The target is an archaeal N-methyl-L-tryptophan oxidase: MPDTSYDTIVIGVGGMGSAAVYQLAKRGHDVLGIERYDIPHRRGSSHGDTRIFRLTQPEHPDYVPLAERARTLWRRLEAESGADLLTTTGSIHAGPEGSEVVAGAVDSCEAHDVPYEVLSGTELNERFPGYELPDGHRGVFQPDGGYLACERAISTHVEQAFSHGATVRAREAVREVDIGENDVTVRTDRDEYTADSLVVAAGAWAGKQLEFLSDFLTPERRIMGWFQPKAPDRFAPSNFPVFSVDVPAGHYYGFPVFERSGFKIGMTPESPAPIDPDEWDDEPTVDDERDLRRLLDDNFPDAAGETLRLTTCIITSSEDGHFYLDTHPEYGHVSIAAGFTGHGYKFCSVVGEVLADFATDGATDNPIDVHRFEDRI

The starting design is a 68-residue minibinder: MKYYEFTDEELDKYYEELEEYADDEEGIEEIVEEIAEENDDEFLIYQIMLFVALHFGYSFNNFLKYLR

Predicted complex (target, then binder):
């Protein structure tokens, strides 16, 4: 007889939710994860083979301690499961000399004693032959950076959660959530479940699940592309750091060749438009490819071969650029992770720990003050 | 780019085949191996392996070899 009553229900089993289900199960909680689509799926933010791991965000130095914990938890998951998830390649933050991307990366490294080197564009291009940064650019090289295998990480979290007794349901859409004083009732298109606590990790659907956040979260379209390197050895993980760069063509990020895929890049559009995650055009366009190729032509010409794949994804921007990670303002037994703004995947492991801390203890020792709701909603 | 194009209906066909072998781990392994050999969609392989773990209780680790 399947159970309909749990200690904790997790809504959304993507990057953040799968980590929460794992952490709760590992603590001996009777946890139910509910996912609208298959696990993993490509209708959200957590697909596309890889995501950057780095200790610093130029936007704020307080991300560093959280990223350090995330790295510890990623390595622990690898040890427990035997999966290869986090690959260290080094990372580059680059932009014009004096830019916020450069200055912010340096400030974060200095504040938290993160190893780094500042390289001129010339020095960087000589050291990493796949790069051709413009004159007047500076790169902040961090040897501890790299990338995560993002679908594998979701799958690994769920499989390990099963070994600890978790229940997970895919292809089951949440239709209604009733939050009681000390419990929750979740109704889906298939069943009704009750629990003592709730975790909402619904990605692009968080604003629809939680009305009080709807004005502070904006789902947006992003594009990623994979290209065949003309000089493949220059883009192998041993020779090529991951990057986040501001160049004249725009803001881009990218990766060495991951396993059998090509050279992957993505971009943040200057003026992103909101989308409805239930009704948006997910087809890549010729304009998308052209915009990605500007980076290749100008800054990575030895990677500017045949287009192998173009893929869209959804990111969810917060109003102030920092993700939300907190308990519900009115219901302490409801925990929320949302608004990861295109830079949050690396934190999935530690976000899962924080959500589990909230569900079991009502508090966390992780440094999340920047991410709380107070004064931000 | 095939693994971005699988519909719910296409996935349902794989799940129906796997369900016929729910109590036959060797049968499941043969089907997963066949799917992995016929498809270069790593995304599909993860979905199939998780479906097997979710519904049949088999160890995810038995199938990790199909992710390479």

All structures and binding effects described here are computed predictions, not measurements.

## Round 1

Are Y46->L and L54->Q, both in the binder's third helix, tolerated without loss of affinity?

Yes, and predicted affinity even improves greatly. L46 rests against target P40, E151, R152 and S155 as the tyrosine did, without its hydrogen bond to R152. Q54 keeps contact with target F162 and adds a hydrogen bond to the target's V168 backbone, which a leucine side chain cannot make. The binder shifts, and this round cannot divide the credit between the mutations. The variant becomes the current lead.

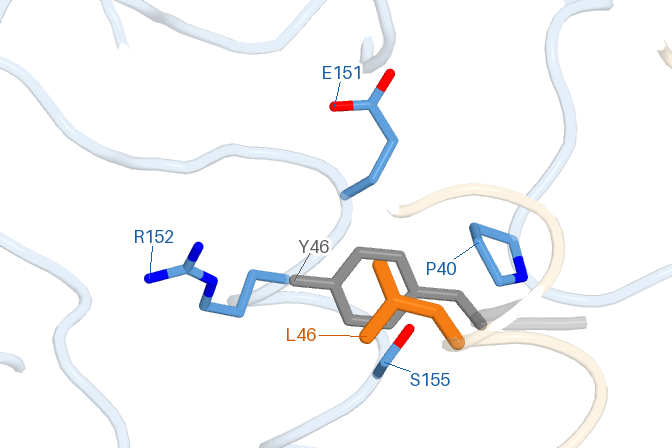
Y46->L beside target P40, E151, R152 and S155, with the old side chain gray, the new one orange and target residues blue. Each close-up shows one of several predicted models, with close polar atoms joined by dashes; the description keeps to bonds found in a majority of the models.

## Round 2

Would a variant with the loop mutations Y3->E and F60->H be preferred over the current lead?

No, the lead is predicted to bind better. E3 loses the tyrosine's contact with target R309. F60 lay against target S155 and E159, with a backbone hydrogen bond to E159, whereas H60 meets target F162 in a shifted pose. Losing either large aromatic side chain could explain the decline.

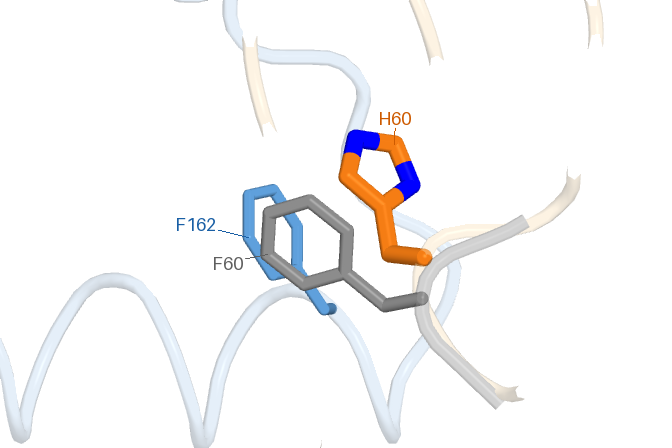
F60->H near target F162, with the old binder laid onto the new pose.

## Round 3

Is a variant with L46->I in the third helix and L67->E near the C-terminus a poorer binder than the current lead?

Yes, it is predicted to be poorer. The binder shifts, and I46 leaves target P40, E151 and R152 to sit against S155, V158 and E159. Binder position 67 trades its contact with target R152 for a place beside E159, where the negative charges may repel. Neither mutation is kept.

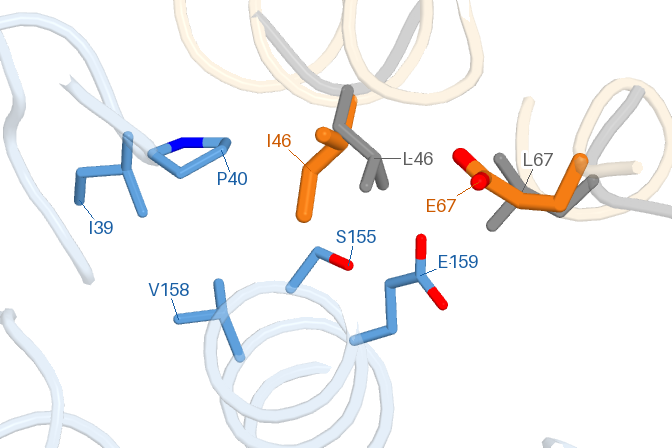
L46->I and L67->E with target I39, P40, S155, V158 and E159, the old binder laid onto the new pose.

## Round 4

Do F43->D and Q54->V, in the third helix, strengthen or weaken the complex?

They weaken the modelled complex severely. In the lead, F43 nestles among target P40, H41, R42 and E151, and Q54 bonds to the target's V168 backbone. Aspartate lacks the ring and valine the amide, so either may be responsible, but the variant cannot be placed reliably enough to read its contacts. The lead stands.

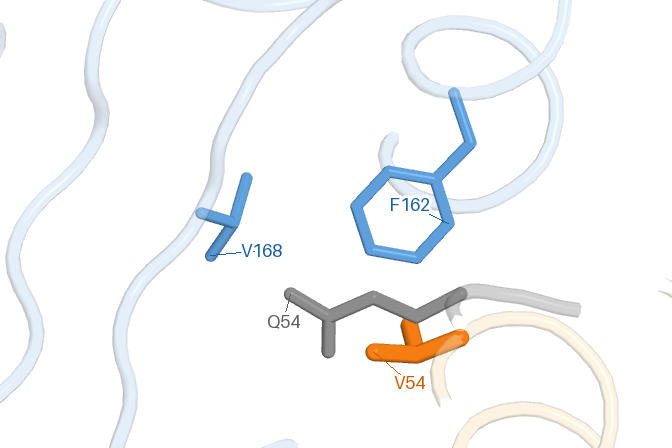
Q54->V near target F162 and V168, with the variant laid onto the earlier pose.

## Round 5

Would F6->P, in the binder's N-terminal loop, help or hurt the interaction?

It is predicted to help. Neither residue makes lasting contact with the target, so the contacts do not explain the gain. Proline restricts the backbone and might steady the approach to the first helix. F6->P joins Y46->L and L54->Q in the current lead.

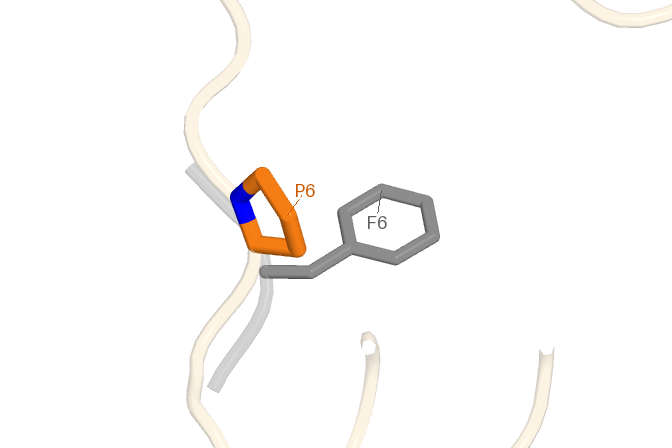
F6->P, with no target residue close enough to draw.

## Round 6

Do E42->A and Q47->N, in the third helix, tend to improve or spoil binding?

They spoil predicted binding badly. A42 gives up the salt bridge to target R152. The shorter N47 hydrogen-bonds to the target backbone at I39 instead of P40, and the binder adopts a different pose. Either change might unseat the helix, and both are discarded.

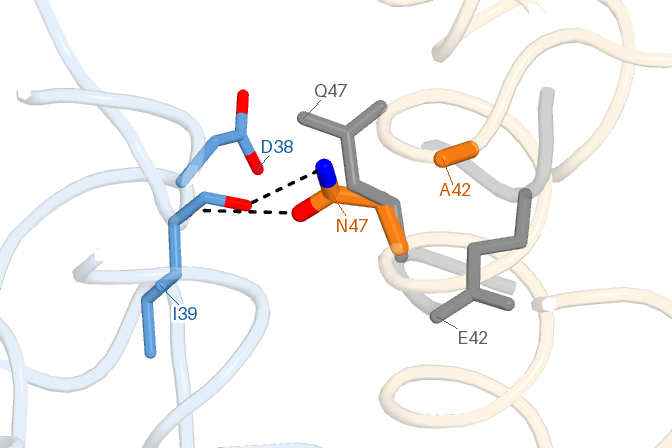
Q47->N and E42->A with target D38 and I39, the old binder laid onto the new pose.

## Round 7

Is H55->E, late in the third helix, tolerated without loss of affinity?

Yes, predicted affinity is about the same. Neither side chain steadily engages the target, which may explain the tolerance. Binder R68 gains a contact with target R260, without evident benefit. The lead keeps H55.

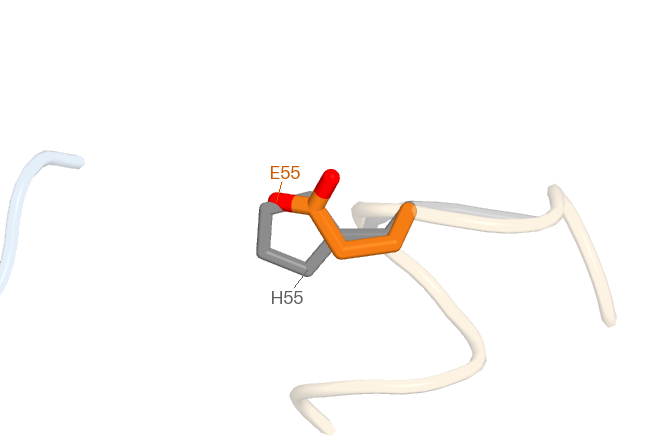
H55->E, with no target residue near enough to show.

## Round 8

Would L64->R, in the fourth helix, be preferred over the current lead?

No, the lead is expected to bind better. Arginine preserves the contacts with target G82 and A83 and adds a hydrogen bond to the target's S81 backbone, but binder L67 loses touch with target R152. The new bond may not repay that loss and the cost of partly shielding a charge from water.

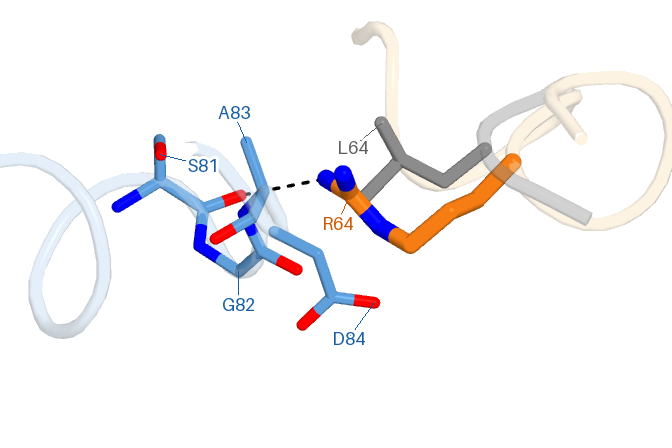
L64->R beside target S81, G82, A83 and D84.

## Round 9

Does E5->S, in the N-terminal loop, make a poorer binder than the current lead?

Yes, predicted binding is poorer. E5 only grazes target R42, while S5 forms a backbone hydrogen bond with it. However, the pose shifts: binder Y3 moves from target R309 to D49, E151 and R152, and binder D40 loses its salt bridge to target R260. The rearrangement seems to cost more than the bond returns, and E5 stays.

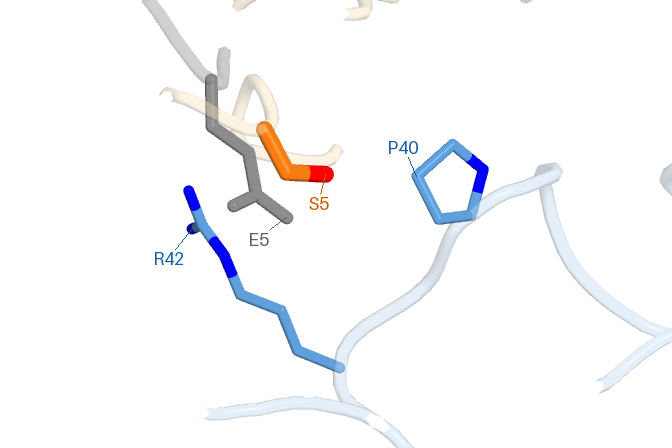
E5->S near target P40 and R42, with the old binder laid onto the new pose.

## Round 10

Does E17->L, in the first helix, strengthen or weaken the complex?

It weakens the predicted complex. The binder takes up a different pose, yet position 17 has no stable target contact before or after, so direct contacts offer no explanation. The mutation is dropped.

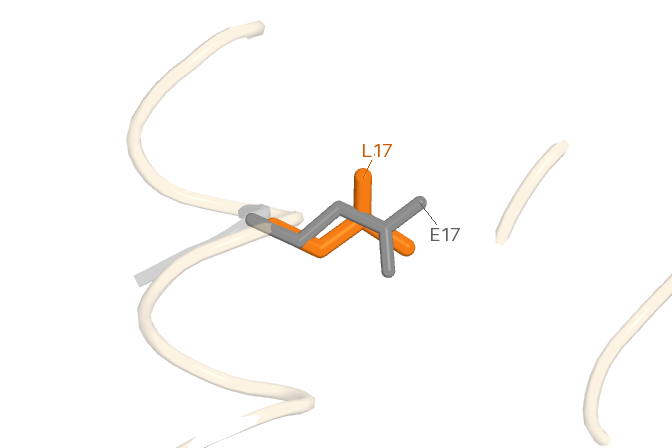
E17->L, with the old binder laid onto the new pose and no target residue close enough to draw.

## Round 11

Would E5->Y together with H55->E help or hurt the interaction?

The pair is predicted to hurt. Y5 goes well beyond the glutamate's light touch, lying against target P40, R42 and E151 and hydrogen-bonding with R42 and E151. Binder position 55, previously free, forms a salt bridge with target R190. Meanwhile, binder D41 loses its salt bridge to target R42, and binder L64 leaves target G82. Since H55->E alone is about neutral, suspicion falls on the tyrosine or the combination. The lead is unchanged.

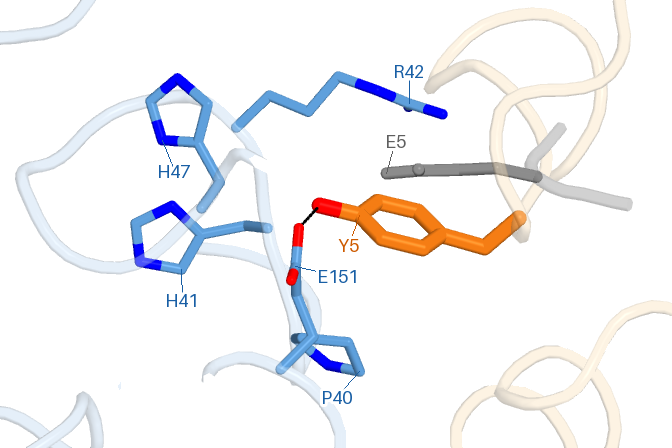
E5->Y with target P40, H41, R42, H47 and E151, the old binder laid onto the new pose.

## Round 12

Do Q54->L and the C-terminal R68->K tend to improve or spoil binding?

They sharply reduce predicted binding. L54 touches target V158 and F162 but lacks glutamine's hydrogen bond to the V168 backbone. Binder position 68 only brushes the target near E259 as either residue, so the lost bond is the likelier cause, though it is not tested alone. Neither mutation goes forward.

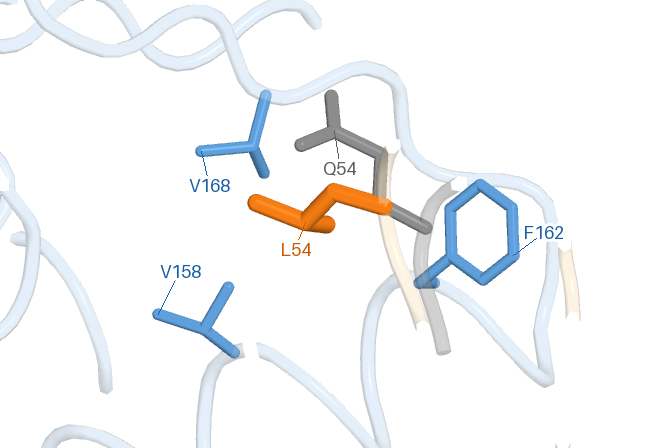
Q54->L beside target V158, F162 and V168.

## Round 13

Is L46->Y, restoring the starting residue, tolerated without loss of affinity?

No, much of the predicted affinity is lost. Tyrosine meets the same target residues as leucine and regains its hydrogen bond to target R152. Elsewhere, binder L11 parts from target D38, binder Q47 stops packing against target P40, and binder D40 loses its salt bridge to target R260. The bulkier ring may prevent close seating. This single reversal shows that L46 matters independently, and it stays.

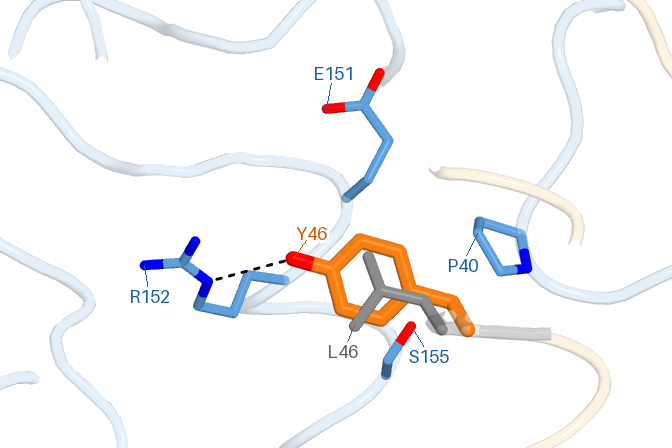
L46->Y among target P40, E151, R152 and S155.

## Round 14

Would a variant with E5->W and L50->A be preferred over the current lead?

No, the lead is predicted to bind far better. L50, midway along the third helix, fits against target I39, S155, V158 and E159, and alanine would probably leave a hollow there. Tryptophan, replacing a glutamate that skims target R42, may also interfere. With no dependable pose for the variant, the blame cannot be assigned.

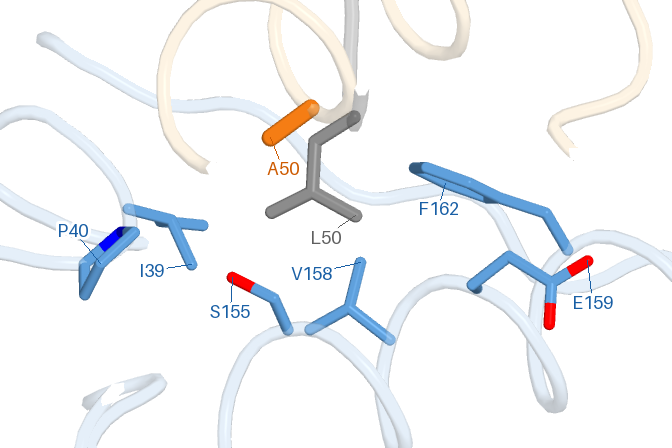
L50->A with target I39, P40, S155, V158, E159 and F162.

## Round 15

Does S59->Y, in the loop after the third helix, make a poorer binder than the current lead?

Yes, a far poorer one by prediction. Serine scarcely reaches target E159, whereas tyrosine lies against E159, F162 and S163. These added contacts do not explain the drop, though the loop may need a small residue to hold its shape. S59 is retained.

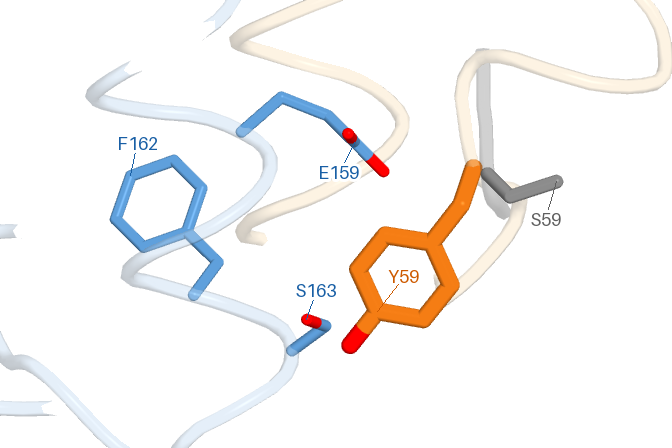
S59->Y beside target E159, F162 and S163.

## Round 16

Does L64->K, in the fourth helix, strengthen or weaken the complex?

It weakens the computed complex. Leucine sits against target G82 and A83, while lysine makes only glancing contact with G82. Together with the arginine result, this suggests that the patch suits a nonpolar side chain better than a long, positive one. The lead keeps L64.

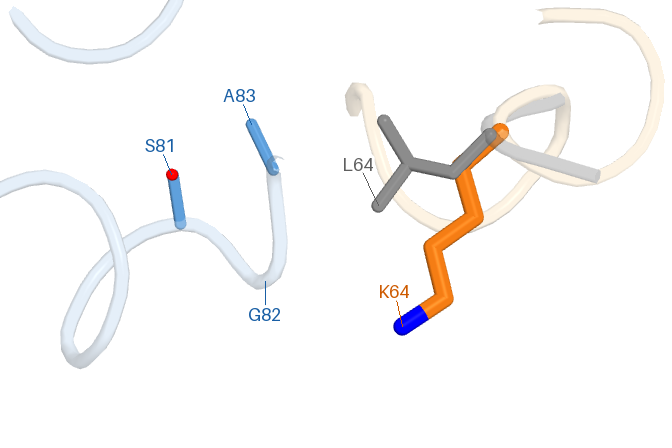
L64->K near target S81, G82 and A83.

## Which design comes out on top?

The overall best carries F6->P, Y46->L and L54->Q, and is predicted to bind far better than the start: MKYYEPTDEELDKYYEELEEYADDEEGIEEIVEEIAEENDDEFLILQIMLFVAQHFGYSFNNFLKYLR

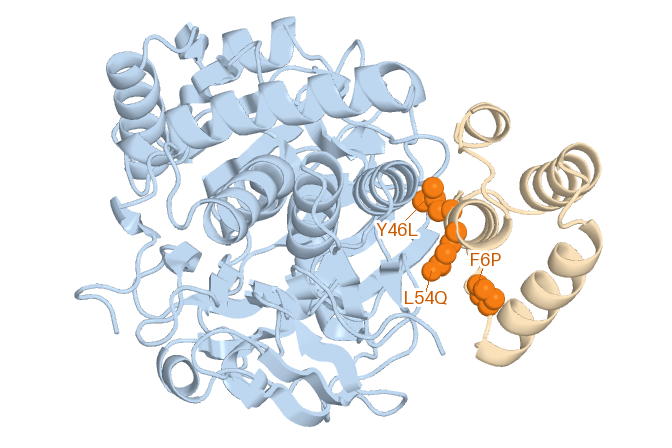
The whole final complex, with the target pale blue, the binder pale orange and side chains that differ from the start as orange spheres.

## What does this target want from a binder?

The predictions favor an interface built on the binder's third helix. Its nonpolar face presents aromatic F43 to target P40, H41 and R42, while binder L46 and L50 fit between target I39 and P40 and the target helix bearing E151 to E159. Leucine over tyrosine at binder position 46 is the clearest preference on this face.

Polar binder residues flank it: Q47 and Q54 hydrogen-bond to the target backbone at P40 and V168, and E42 pairs with target R152. Support for these, as for binder F43, L50, Y3, F60 and L67, comes only from paired mutations. The binder's acidic D12, D40 and D41, never varied, pair with target R171, R260 and R42 respectively.

At the binder's edges, the predictions favor proline at 6, glutamate at 5 and 17, serine at 59 and leucine at 64. They argue against tyrosine at 46 or 59, a positive charge at 64, and extra contacts gained at the expense of those already seating the binder.